Minibinder variants against a Chitinophaga niabensis lipocalin-like protein

The target was a lipocalin-like domain-containing protein from Chitinophaga niabensis, possibly a single domain of it.

Target sequence: MKKIYYLALSALLFAACSKDEKEAPPQPRVNNTIYGQWDLLATTQPFSADTAWKYIRRAEDLTSLLLFENKNYISYKHPDKQIRGSFTVSDSAGTNIKKVTLSNEGEPITLYLQLFESGLLKVDDETVKNEAPGYVSKRFGRRVFCTILQ

The site combined strands with neighbouring loops, and a 91-residue minibinder met it mainly with helix 1, assisted by helix 2. All structures and binding effects here were computational predictions, and none was measured.

Starting binder: HEEEEEEEEEEEEEEEEEEKQNLIFLIHYSQLQFELLMLKYKKATSPKAKEYYRQIIEQYLRELKKKSKGHPKFEATVKNFEKEFRKALAQ

Modelled complex:
Amino acid sequence: MKKIYYLALSALLFAACSKDEKEAPPQPRVNNTIYGQWDLLATTQPFSADTAWKYIRRAEDLTSLLLFENKNYISYKHPDKQIRGSFTVSDSAGTNIKKVTLSNEGEPITLYLQLFESGLLKVDDETVKNEAPGYVSKRFGRRVFCTILQ
Amino acid sequence: HEEEEEEEEEEEEEEEEEEKQNLIFLIHYSQLQFELLMLKYKKATSPKAKEYYRQIIEQYLRELKKKSKGHPKFEATVKNFEKEFRKALAQ
């Protein structure tokens, strides 16, 4: 049982790193895709009296949202706070906003993702429409290089 | 014409403010990513891992230099990253 899991993980990593053939590297995804690794950079409370941005100050405090093209996701805050699941995505009337529903063992979470030309991602949950003063809106940045998560 | 010019001016002002904020985010994120890479470089104990992260940092700084063109604050930030990186290499 455990050997099969380890072989599957090894095969995945091996397949990603063992390609010997030299093809042109895949071009970087244009900023019109939500797929990739996203690091939380800052938050704001857009409906409060103080809308100043609160920035993540240390690299070790980064949280990430990984959205894979096969519709799996990983949400990662610390090595011991990893959430995995699947998601669905739909466009909002031809806008640059996508509705993403994350599913795992808990209740589904619906997010609204807006991708900027700069490559920044605005992330809101469905309570944004309540305009509560304590509501927190998030900004993520796309990680543009491969780092080995360990 | 005047109403169209006023609407166009308001859209341009909004776009300029958004671009300024996005630049602030990009500069901040570049600091966090550089710090992450430097931490991994400094923590790497094998020569192979150190060389791997050294090459990634060099590539990252080249990309930041391109992105920072035309933005004095960003250019200054990248120059500071280059100084810190060279200092770490000289240990």
């Amino acid at each position: 049982m455990k050997k099969i899991y380890y072989l599957a993980l090894s095969a995945l990593l091996f397949a990603a790193c063992s390609k010997d053939e030299k093809e042109a590297p895949p071009q970087p995804r244009v900023n019109n895709t939500i797929y990739g690794q996203w690091d939380l950079l800052a938050t704001t409370q857009p409906f409060s009296a103080d809308t100043a941005w609160k920035y993540i100050r240390r690299a070790e405090d980064l949280t990430s949202l990984l959205l894979f093209e096969n519709k799996n996701y990983i949400s990662y805050k610390h090595p011991d706070k990893q959430i995995r699941g699947s998601f669905t995505v739909s466009d909002s009337a031809g806008t640059n906003i996508k509705k993403v529903t994350l599913s795992n063992e808990g209740e589904p979470i619906t997010l609204y993702l807006q991708l900027f030309e700069s490559g920044l991602l605005k992330v809101d949950d469905e309570t944004v429409k309540n305009e509560a003063p304590g509501y927190v809106s998030k900004r993520f940045g796309r990680r543009v290089f491969c780092t080995i998560l360990q | 014409h005047e109403e169209e010019e006023e609407e166009e001016e308001e859209e341009e002002e909004e776009e300029e403010e958004e671009e300024k904020q996005n630049l602030i985010f990009l500069i901040h994120y570049s600091q966090l990513q550089f710090e992450l890479l430097m931490l991994k470089y400094k923590k790497a104990t094998s020569p192979k891992a150190k060389e791997y992260y050294r090459q990634i940092i060099e590539q990252y700084l080249r990309e930041l230099k391109k992105k920072s063109k035309g933005h004095p604050k960003f250019e200054a930030t990248v120059k500071n990253f280059e100084k810190e990186f060279r200092k770490a290499l000289a240990q």

Each variant was made from the incumbent, the best design up to that point, and compared with it. Substitutions always refer to binder positions.

Variant 1. N22D/I24V/K40R/Y53K changed the binder's Ile24, which rested on target Tyr55, and three marginal residues: Asn22 near target Ser118 and Leu120, Lys40 near target Ile148 and Gln150, and Tyr53 near that same Ile148. Its predicted binding was judged worse. The binder could not be placed reliably, so no substitution could be singled out.

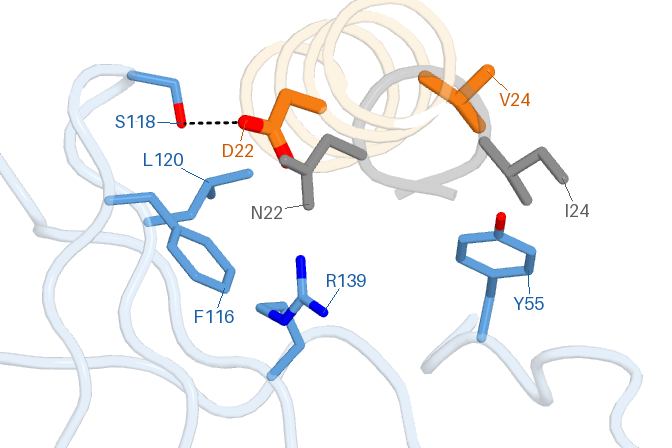
N22D and I24V near target Tyr55, Ser118 and Leu120, with old side chains gray, new ones orange and target residues blue. Only one of the repeated predictions is pictured each time, with dashes for its possible hydrogen bonds; the description keeps to bonds found in a majority of the models.

Variant 2. Q33D/I56E replaced the binder's Gln33 in helix 1 and Ile56 in helix 2, both lying against target Phe145. The predicted result was a large loss relative to the incumbent. No dependable binding geometry emerged. Two carboxylates beside an aromatic ring were plausibly costly, since charged groups resist being shielded from water.

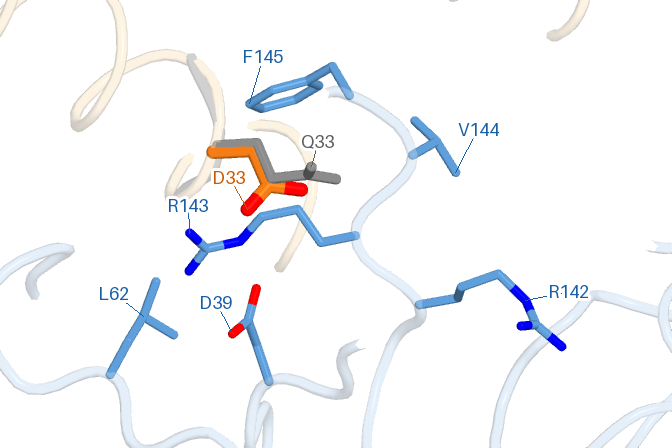
Q33D with target Arg142, Arg143, Val144 and Phe145.

Variant 3. E18P altered a helix 1 glutamate that made no lasting contact with the target. The swap left predicted binding about as good as before, and the incumbent stayed. Proline made no contact either. It usually disrupts helices, but this position perhaps lay far enough ahead of the binding segment to tolerate it.

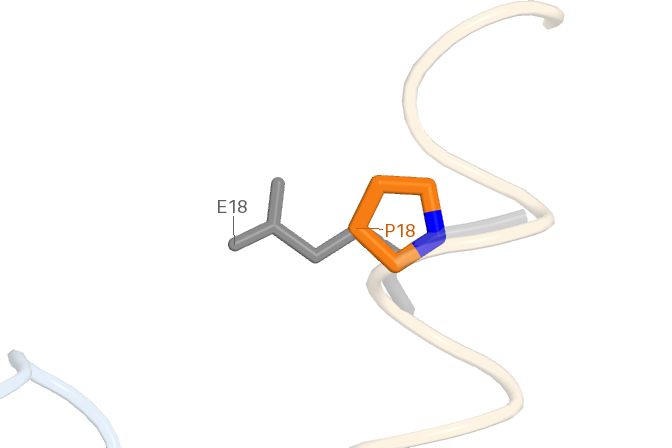
E18P, with no target residue close enough to draw.

Variant 4. Q21L/N22S/L39E/Y52F changed the binder's Gln21, which leaned on target Trp53 and hydrogen-bonded to target Tyr55. The binder's Asn22 grazed target Ser118 and Leu120, its Tyr52 met target Ile148, and its Leu39 had no partner. Per the model, the set probably lowered affinity sharply. The complex was too uncertain to read. Leucine cannot make Gln21's side-chain hydrogen bond, one possible cause among several.

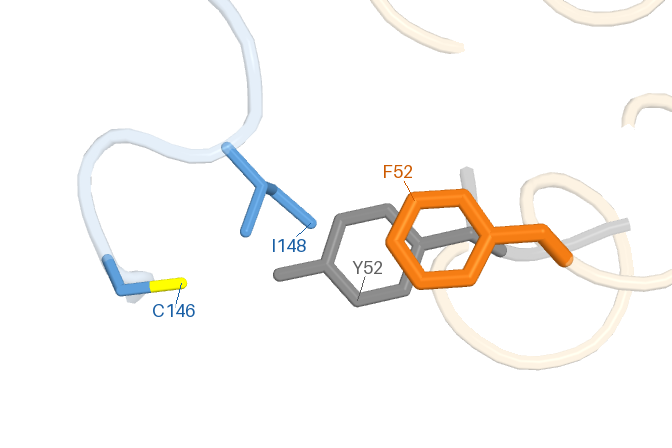
Y52F with target Cys146 and Ile148.

Variant 5. I24K replaced the helix 1 isoleucine resting on target Tyr55. Its predicted binding was judged far better, and it became the incumbent. Lysine only brushed that ring. The binder's Leu26 gained contact with target Leu120, while its Gln21 left target Trp53. These changes hardly explained so large a gain, though a polar, unbranched side chain may have suited this edge of the helix.

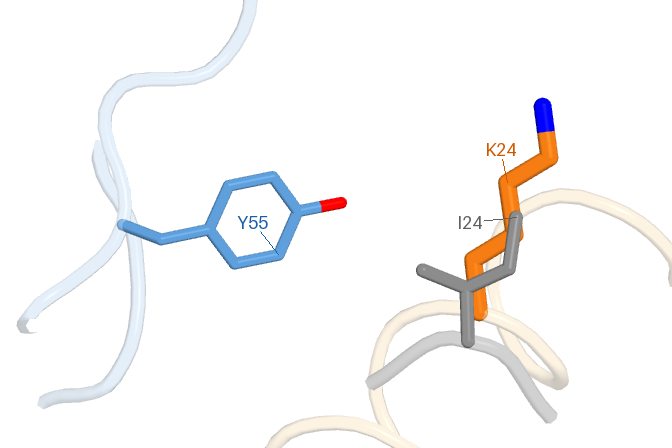
I24K beside target Tyr55.

Variant 6. N22V changed the binder's Asn22, which now sat against target Leu120. The predicted result was a large loss relative to the incumbent. The model found no convincing arrangement. Despite the neighbouring leucine, a hydrophobic replacement did not help, perhaps because valine lacks the amide and branches close to the helix backbone.

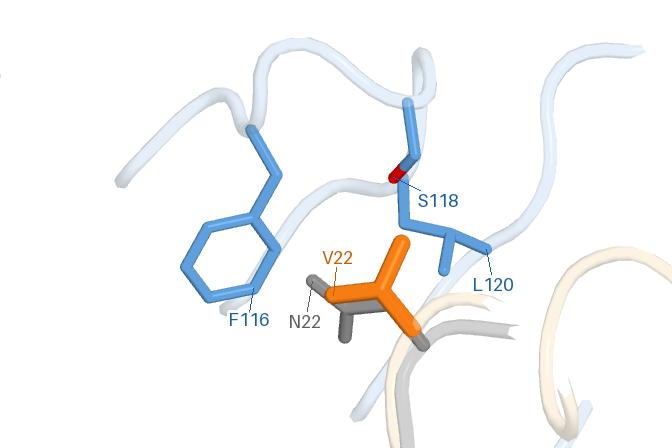
N22V with target Phe116, Ser118 and Leu120.

Variant 7. Y29R/Y52I/Y53L/I56K changed the binder's Tyr29, which hydrogen-bonded to target Asp39 and nestled against target Leu41, Gly141 and Arg142. In helix 2, Tyr52 met target Leu149, Tyr53 skimmed target Gln150, and Ile56 lay on target Phe145. The swaps left a much weaker predicted binder, with no trustworthy placement. Losing the ring at 29 and charging position 56 were both plausible causes.

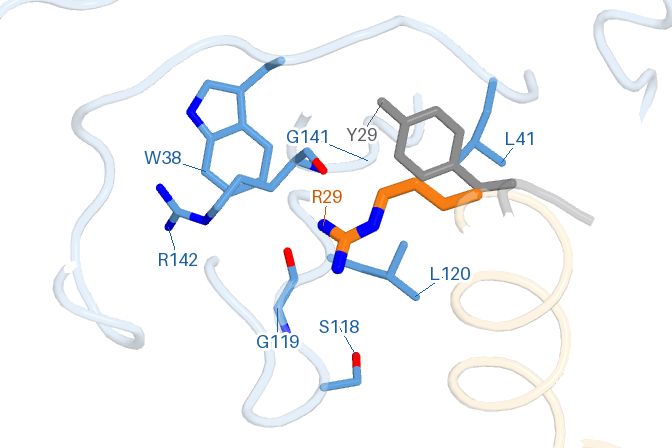
Y29R with target Leu41, Gly141 and Arg142.

Variant 8. N22I/Y52L replaced the binder's Asn22, against target Leu120, and its Tyr52, against target Leu149. Per the model, the pair probably cut affinity severely. Docking was again uncertain. Isoleucine resembles the valine that had been damaging alone at 22, which suggested a shared cause, although Y52L may have contributed.

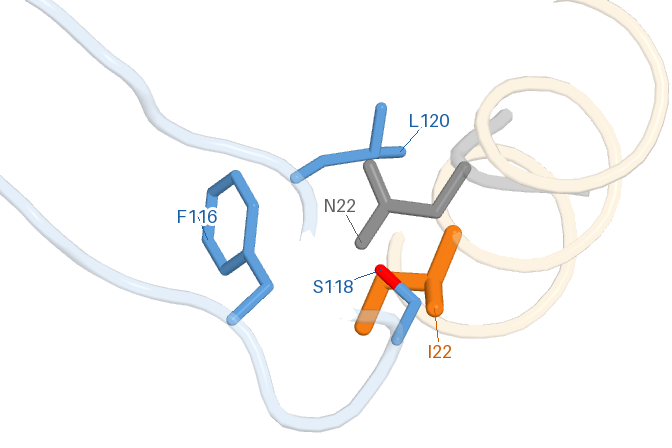
N22I with target Phe116, Ser118 and Leu120.

Variant 9. L37A/K40T shortened two helix 1 residues: Leu37, on target Phe145, and Lys40, just reaching target Gln150. Its predicted binding was judged far worse. Ala37 still met target Phe145, Thr40 grazed target Thr147 and Leu149, and the binder's Gln21 returned to target Trp53. Alanine presumably covered less of the phenyl ring, but the contacts did not account for the size of the loss.

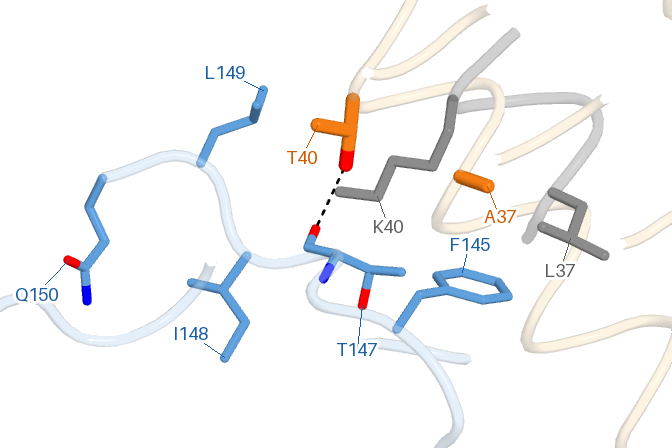
L37A and K40T with target Phe145, Thr147, Leu149 and Gln150.

Variant 10. I56V/Q59N trimmed two helix 2 residues: Ile56, on target Phe145, and Gln59, which had no regular partner. The predicted result was a gain, and both substitutions joined I24K in the incumbent. Val56 lightly touched target Val144 and Phe145, Asn59 stayed free, and the binder's Gln21 regained target Trp53. A smaller, still nonpolar residue at 56 may have eased the fit, though neither change was tested alone.

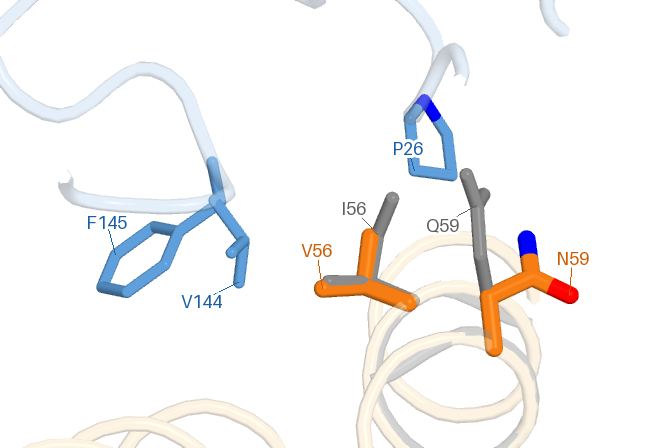
I56V and Q59N with target Pro26, Val144 and Phe145.

Variant 11. L32Y enlarged the helix 1 leucine lying against target Arg58. The swap left a much weaker predicted binder. Tyrosine made only glancing contact with target Asp39 and Leu62, and the binder moved, its Phe25 losing target Leu41 and its Leu26 losing target Leu120. The ring was probably too bulky for a space that suited leucine.

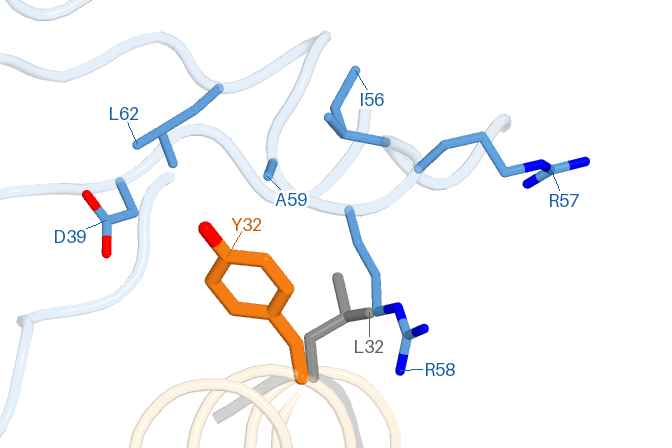
L32Y with target Asp39, Arg58 and Leu62.

Variant 12. N22T/F25A changed the binder's Asn22, on target Leu120, and its Phe25, enclosed by target Leu41, Ala42, Trp53, Tyr55, Leu120 and Arg139. Per the model, the pair probably reduced affinity greatly. Thr22 kept its contact, but Ala25 reached only target Trp53. The binder repositioned, and its Gln21 gained a backbone hydrogen bond with target Tyr55. Emptying this largely hydrophobic pocket was a likely cause, though threonine also put a branched residue at 22.

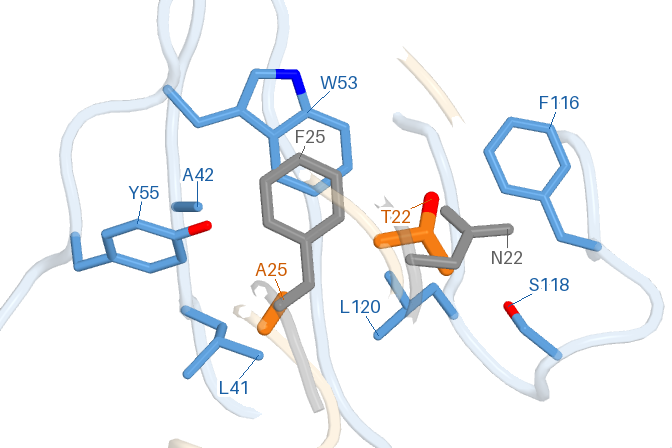
N22T and F25A with target Leu41, Ala42, Trp53, Tyr55 and Leu120.

Variant 13. Q33R replaced the binder's Gln33, which now hydrogen-bonded to the backbone of target Arg142 and Val144 and lay along target Arg143 and Val144. Its predicted binding was judged far worse. No reliable complex resulted. A neutral amide can both donate and accept hydrogen bonds, whereas arginine only donates and may have been repelled by the target's arginines.

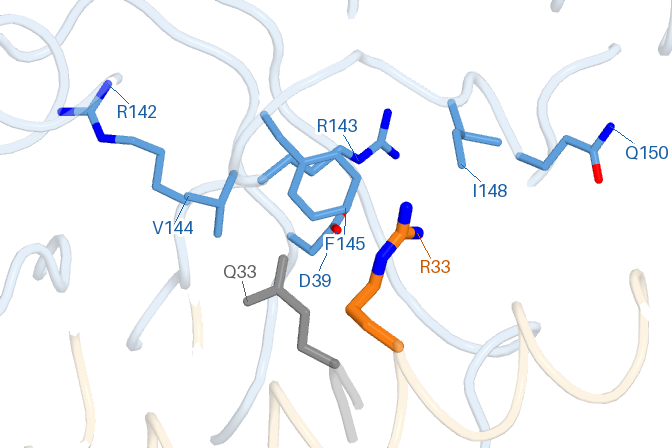
Q33R with target Arg142, Arg143, Val144 and Phe145.

Variant 14. L39R/Y52W changed the binder's Leu39, which was clear of the target, and its Tyr52, at the fringe of target Phe145 and Cys146. The predicted result was rough parity with the incumbent, so neither was kept. Arg39 formed a salt bridge with target Glu60, and Trp52 settled against target Pro26. These peripheral contacts may have been too exposed to add much.

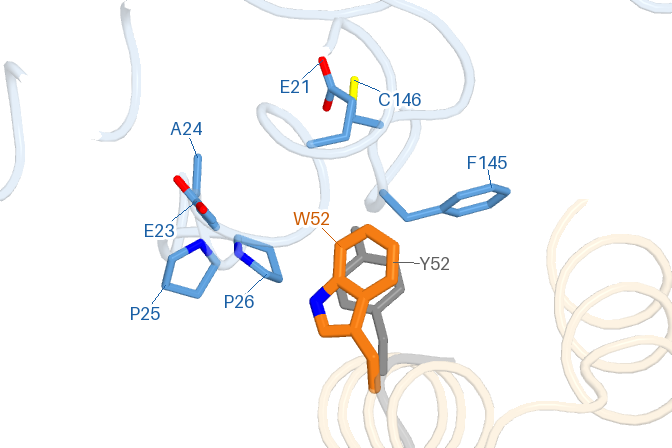
Y52W with target Pro25, Pro26, Phe145 and Cys146.

Variant 15. N22R/H28R changed the binder's Asn22, on target Leu120, and its His28, which lay against target Tyr55 and hydrogen-bonded to the backbone of target Ile56. The swaps left a much weaker predicted binder, whose position was unresolved. Arginine may have been unable to reproduce histidine's compact pairing of ring contact and hydrogen bond, or may have crowded position 22.

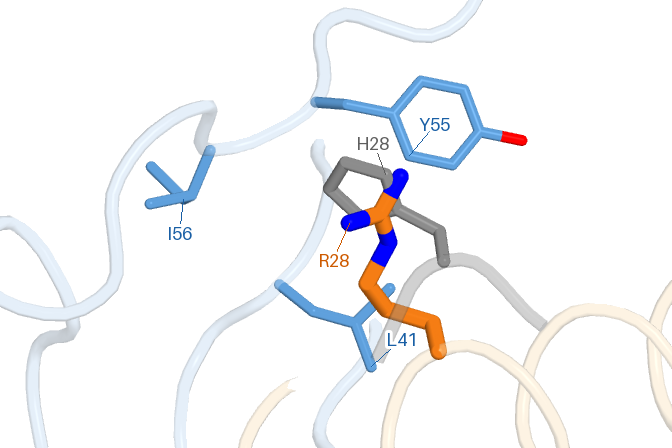
H28R with target Leu41, Tyr55 and Ile56.

Variant 16. N22Q/Y29H/Y53W/E63Y changed the binder's Asn22, on target Leu120, and its Tyr29, hydrogen-bonded to target Asp39. In helix 2, Tyr53 skimmed target Phe145 and Glu63 had no partner. Per the model, the set probably boosted affinity, and all four entered the incumbent. Gln22 added target Phe116 and a hydrogen bond to target Ser118. His29 preserved tyrosine's contacts, Trp53 brushed target Lys19, and Tyr63 covered target Pro28, Val30 and Val144. As the binder resettled, its Tyr60 gained target Phe145, while its Phe25, Gln33 and Leu36 lost target Leu41, Val144 and Phe145 respectively. The longer amide and new hydrophobic patch were plausible contributors, but neither was isolated.

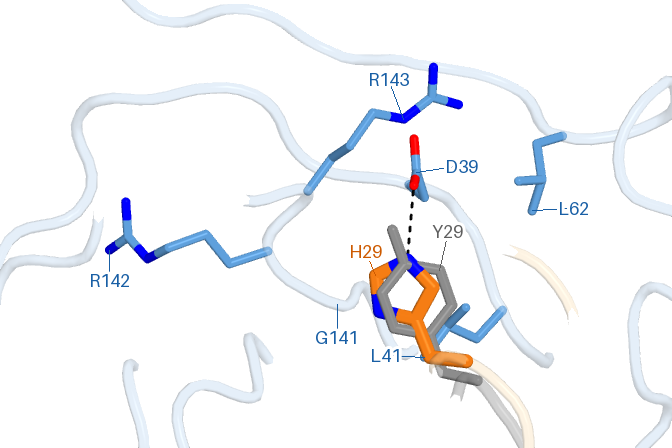
Y29H with target Asp39, Leu41, Gly141 and Arg142.

Variant 17. E18M/L26M/Q55L/Y63W changed the binder's Glu18, just touching target Phe116, and its Leu26, on target Leu120. In helix 2, Gln55 met target Pro25, and Tyr63 covered target Pro28, Val30 and Val144. Its predicted binding was judged worse. Met18 made no contact, Met26 only grazed target Ser118, Leu55 kept its partner, and Trp63 lost target Val30. The binder's Gln22 traded target Phe116 for closer contact with Ser118, and its Lys67 lost a hydrogen bond to that serine's backbone. New contacts from binder Leu36 to target Arg143 and binder Asn59 to target Gln27 apparently did not offset the looser hydrophobic fit.

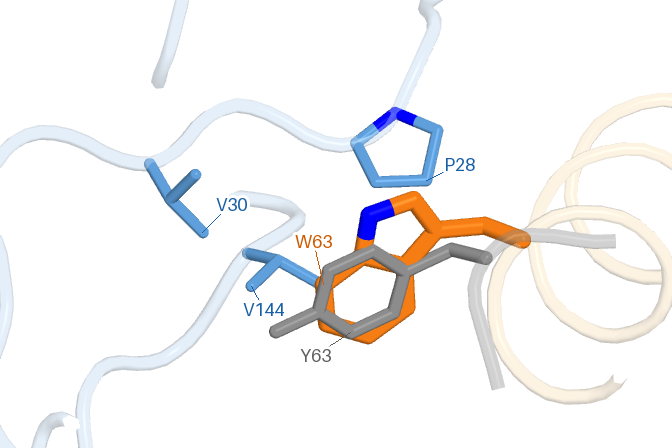
Y63W with target Pro28, Val30 and Val144.

Variant 18. E17A replaced a helix 1 glutamate that stayed away from the target. The predicted result was approximate parity with the incumbent, which was retained. Alanine also stayed clear, suggesting that this side chain mattered little.

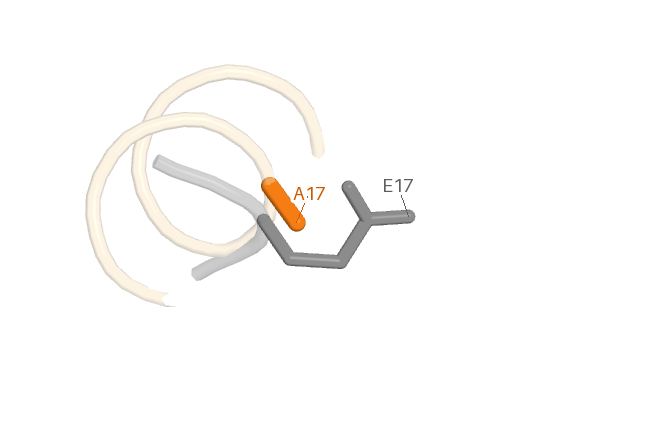
E17A, with no target residue near enough to show.

The best design overall was variant 16, carrying N22Q/I24K/Y29H/Y53W/I56V/Q59N/E63Y. It was predicted to bind far better than the start, with a confidently modelled interface.

Final binder: HEEEEEEEEEEEEEEEEEEKQQLKFLIHHSQLQFELLMLKYKKATSPKAKEYWRQVIENYLRYLKKKSKGHPKFEATVKNFEKEFRKALAQ

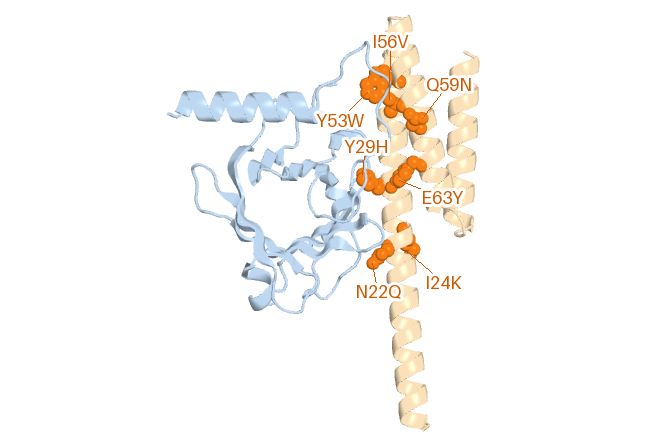
The final complex, with the target pale blue, the binder pale orange and side chains differing from the start as orange spheres.

The predictions favored an interface carried by helix 1. Binder position 25 called for a large aromatic among target Trp53, Tyr55 and Leu120, and position 29 for a ring able to hydrogen-bond to target Asp39. The binder's Gln21 and His28 secured the loop around target Tyr55, and its leucines at 26 and 32 fitted against target Leu120 and Arg58. Neutral amides suited positions 22 and 33, and lysine outperformed isoleucine at 24. On helix 2, the favored design placed a small nonpolar residue at 56 and tyrosines at 60 and 63 against the target's Pro26 to Val30 stretch, Val144 and Phe145.

Single substitutions argued against valine at binder position 22, tyrosine at 32 and arginine at 33. Combined substitutions argued, less directly, against charges at 28, 29 and 56 and against shrinking 25 or 37. Changes at 17 and 18, and added peripheral contacts at 39 and 52, brought no predicted benefit.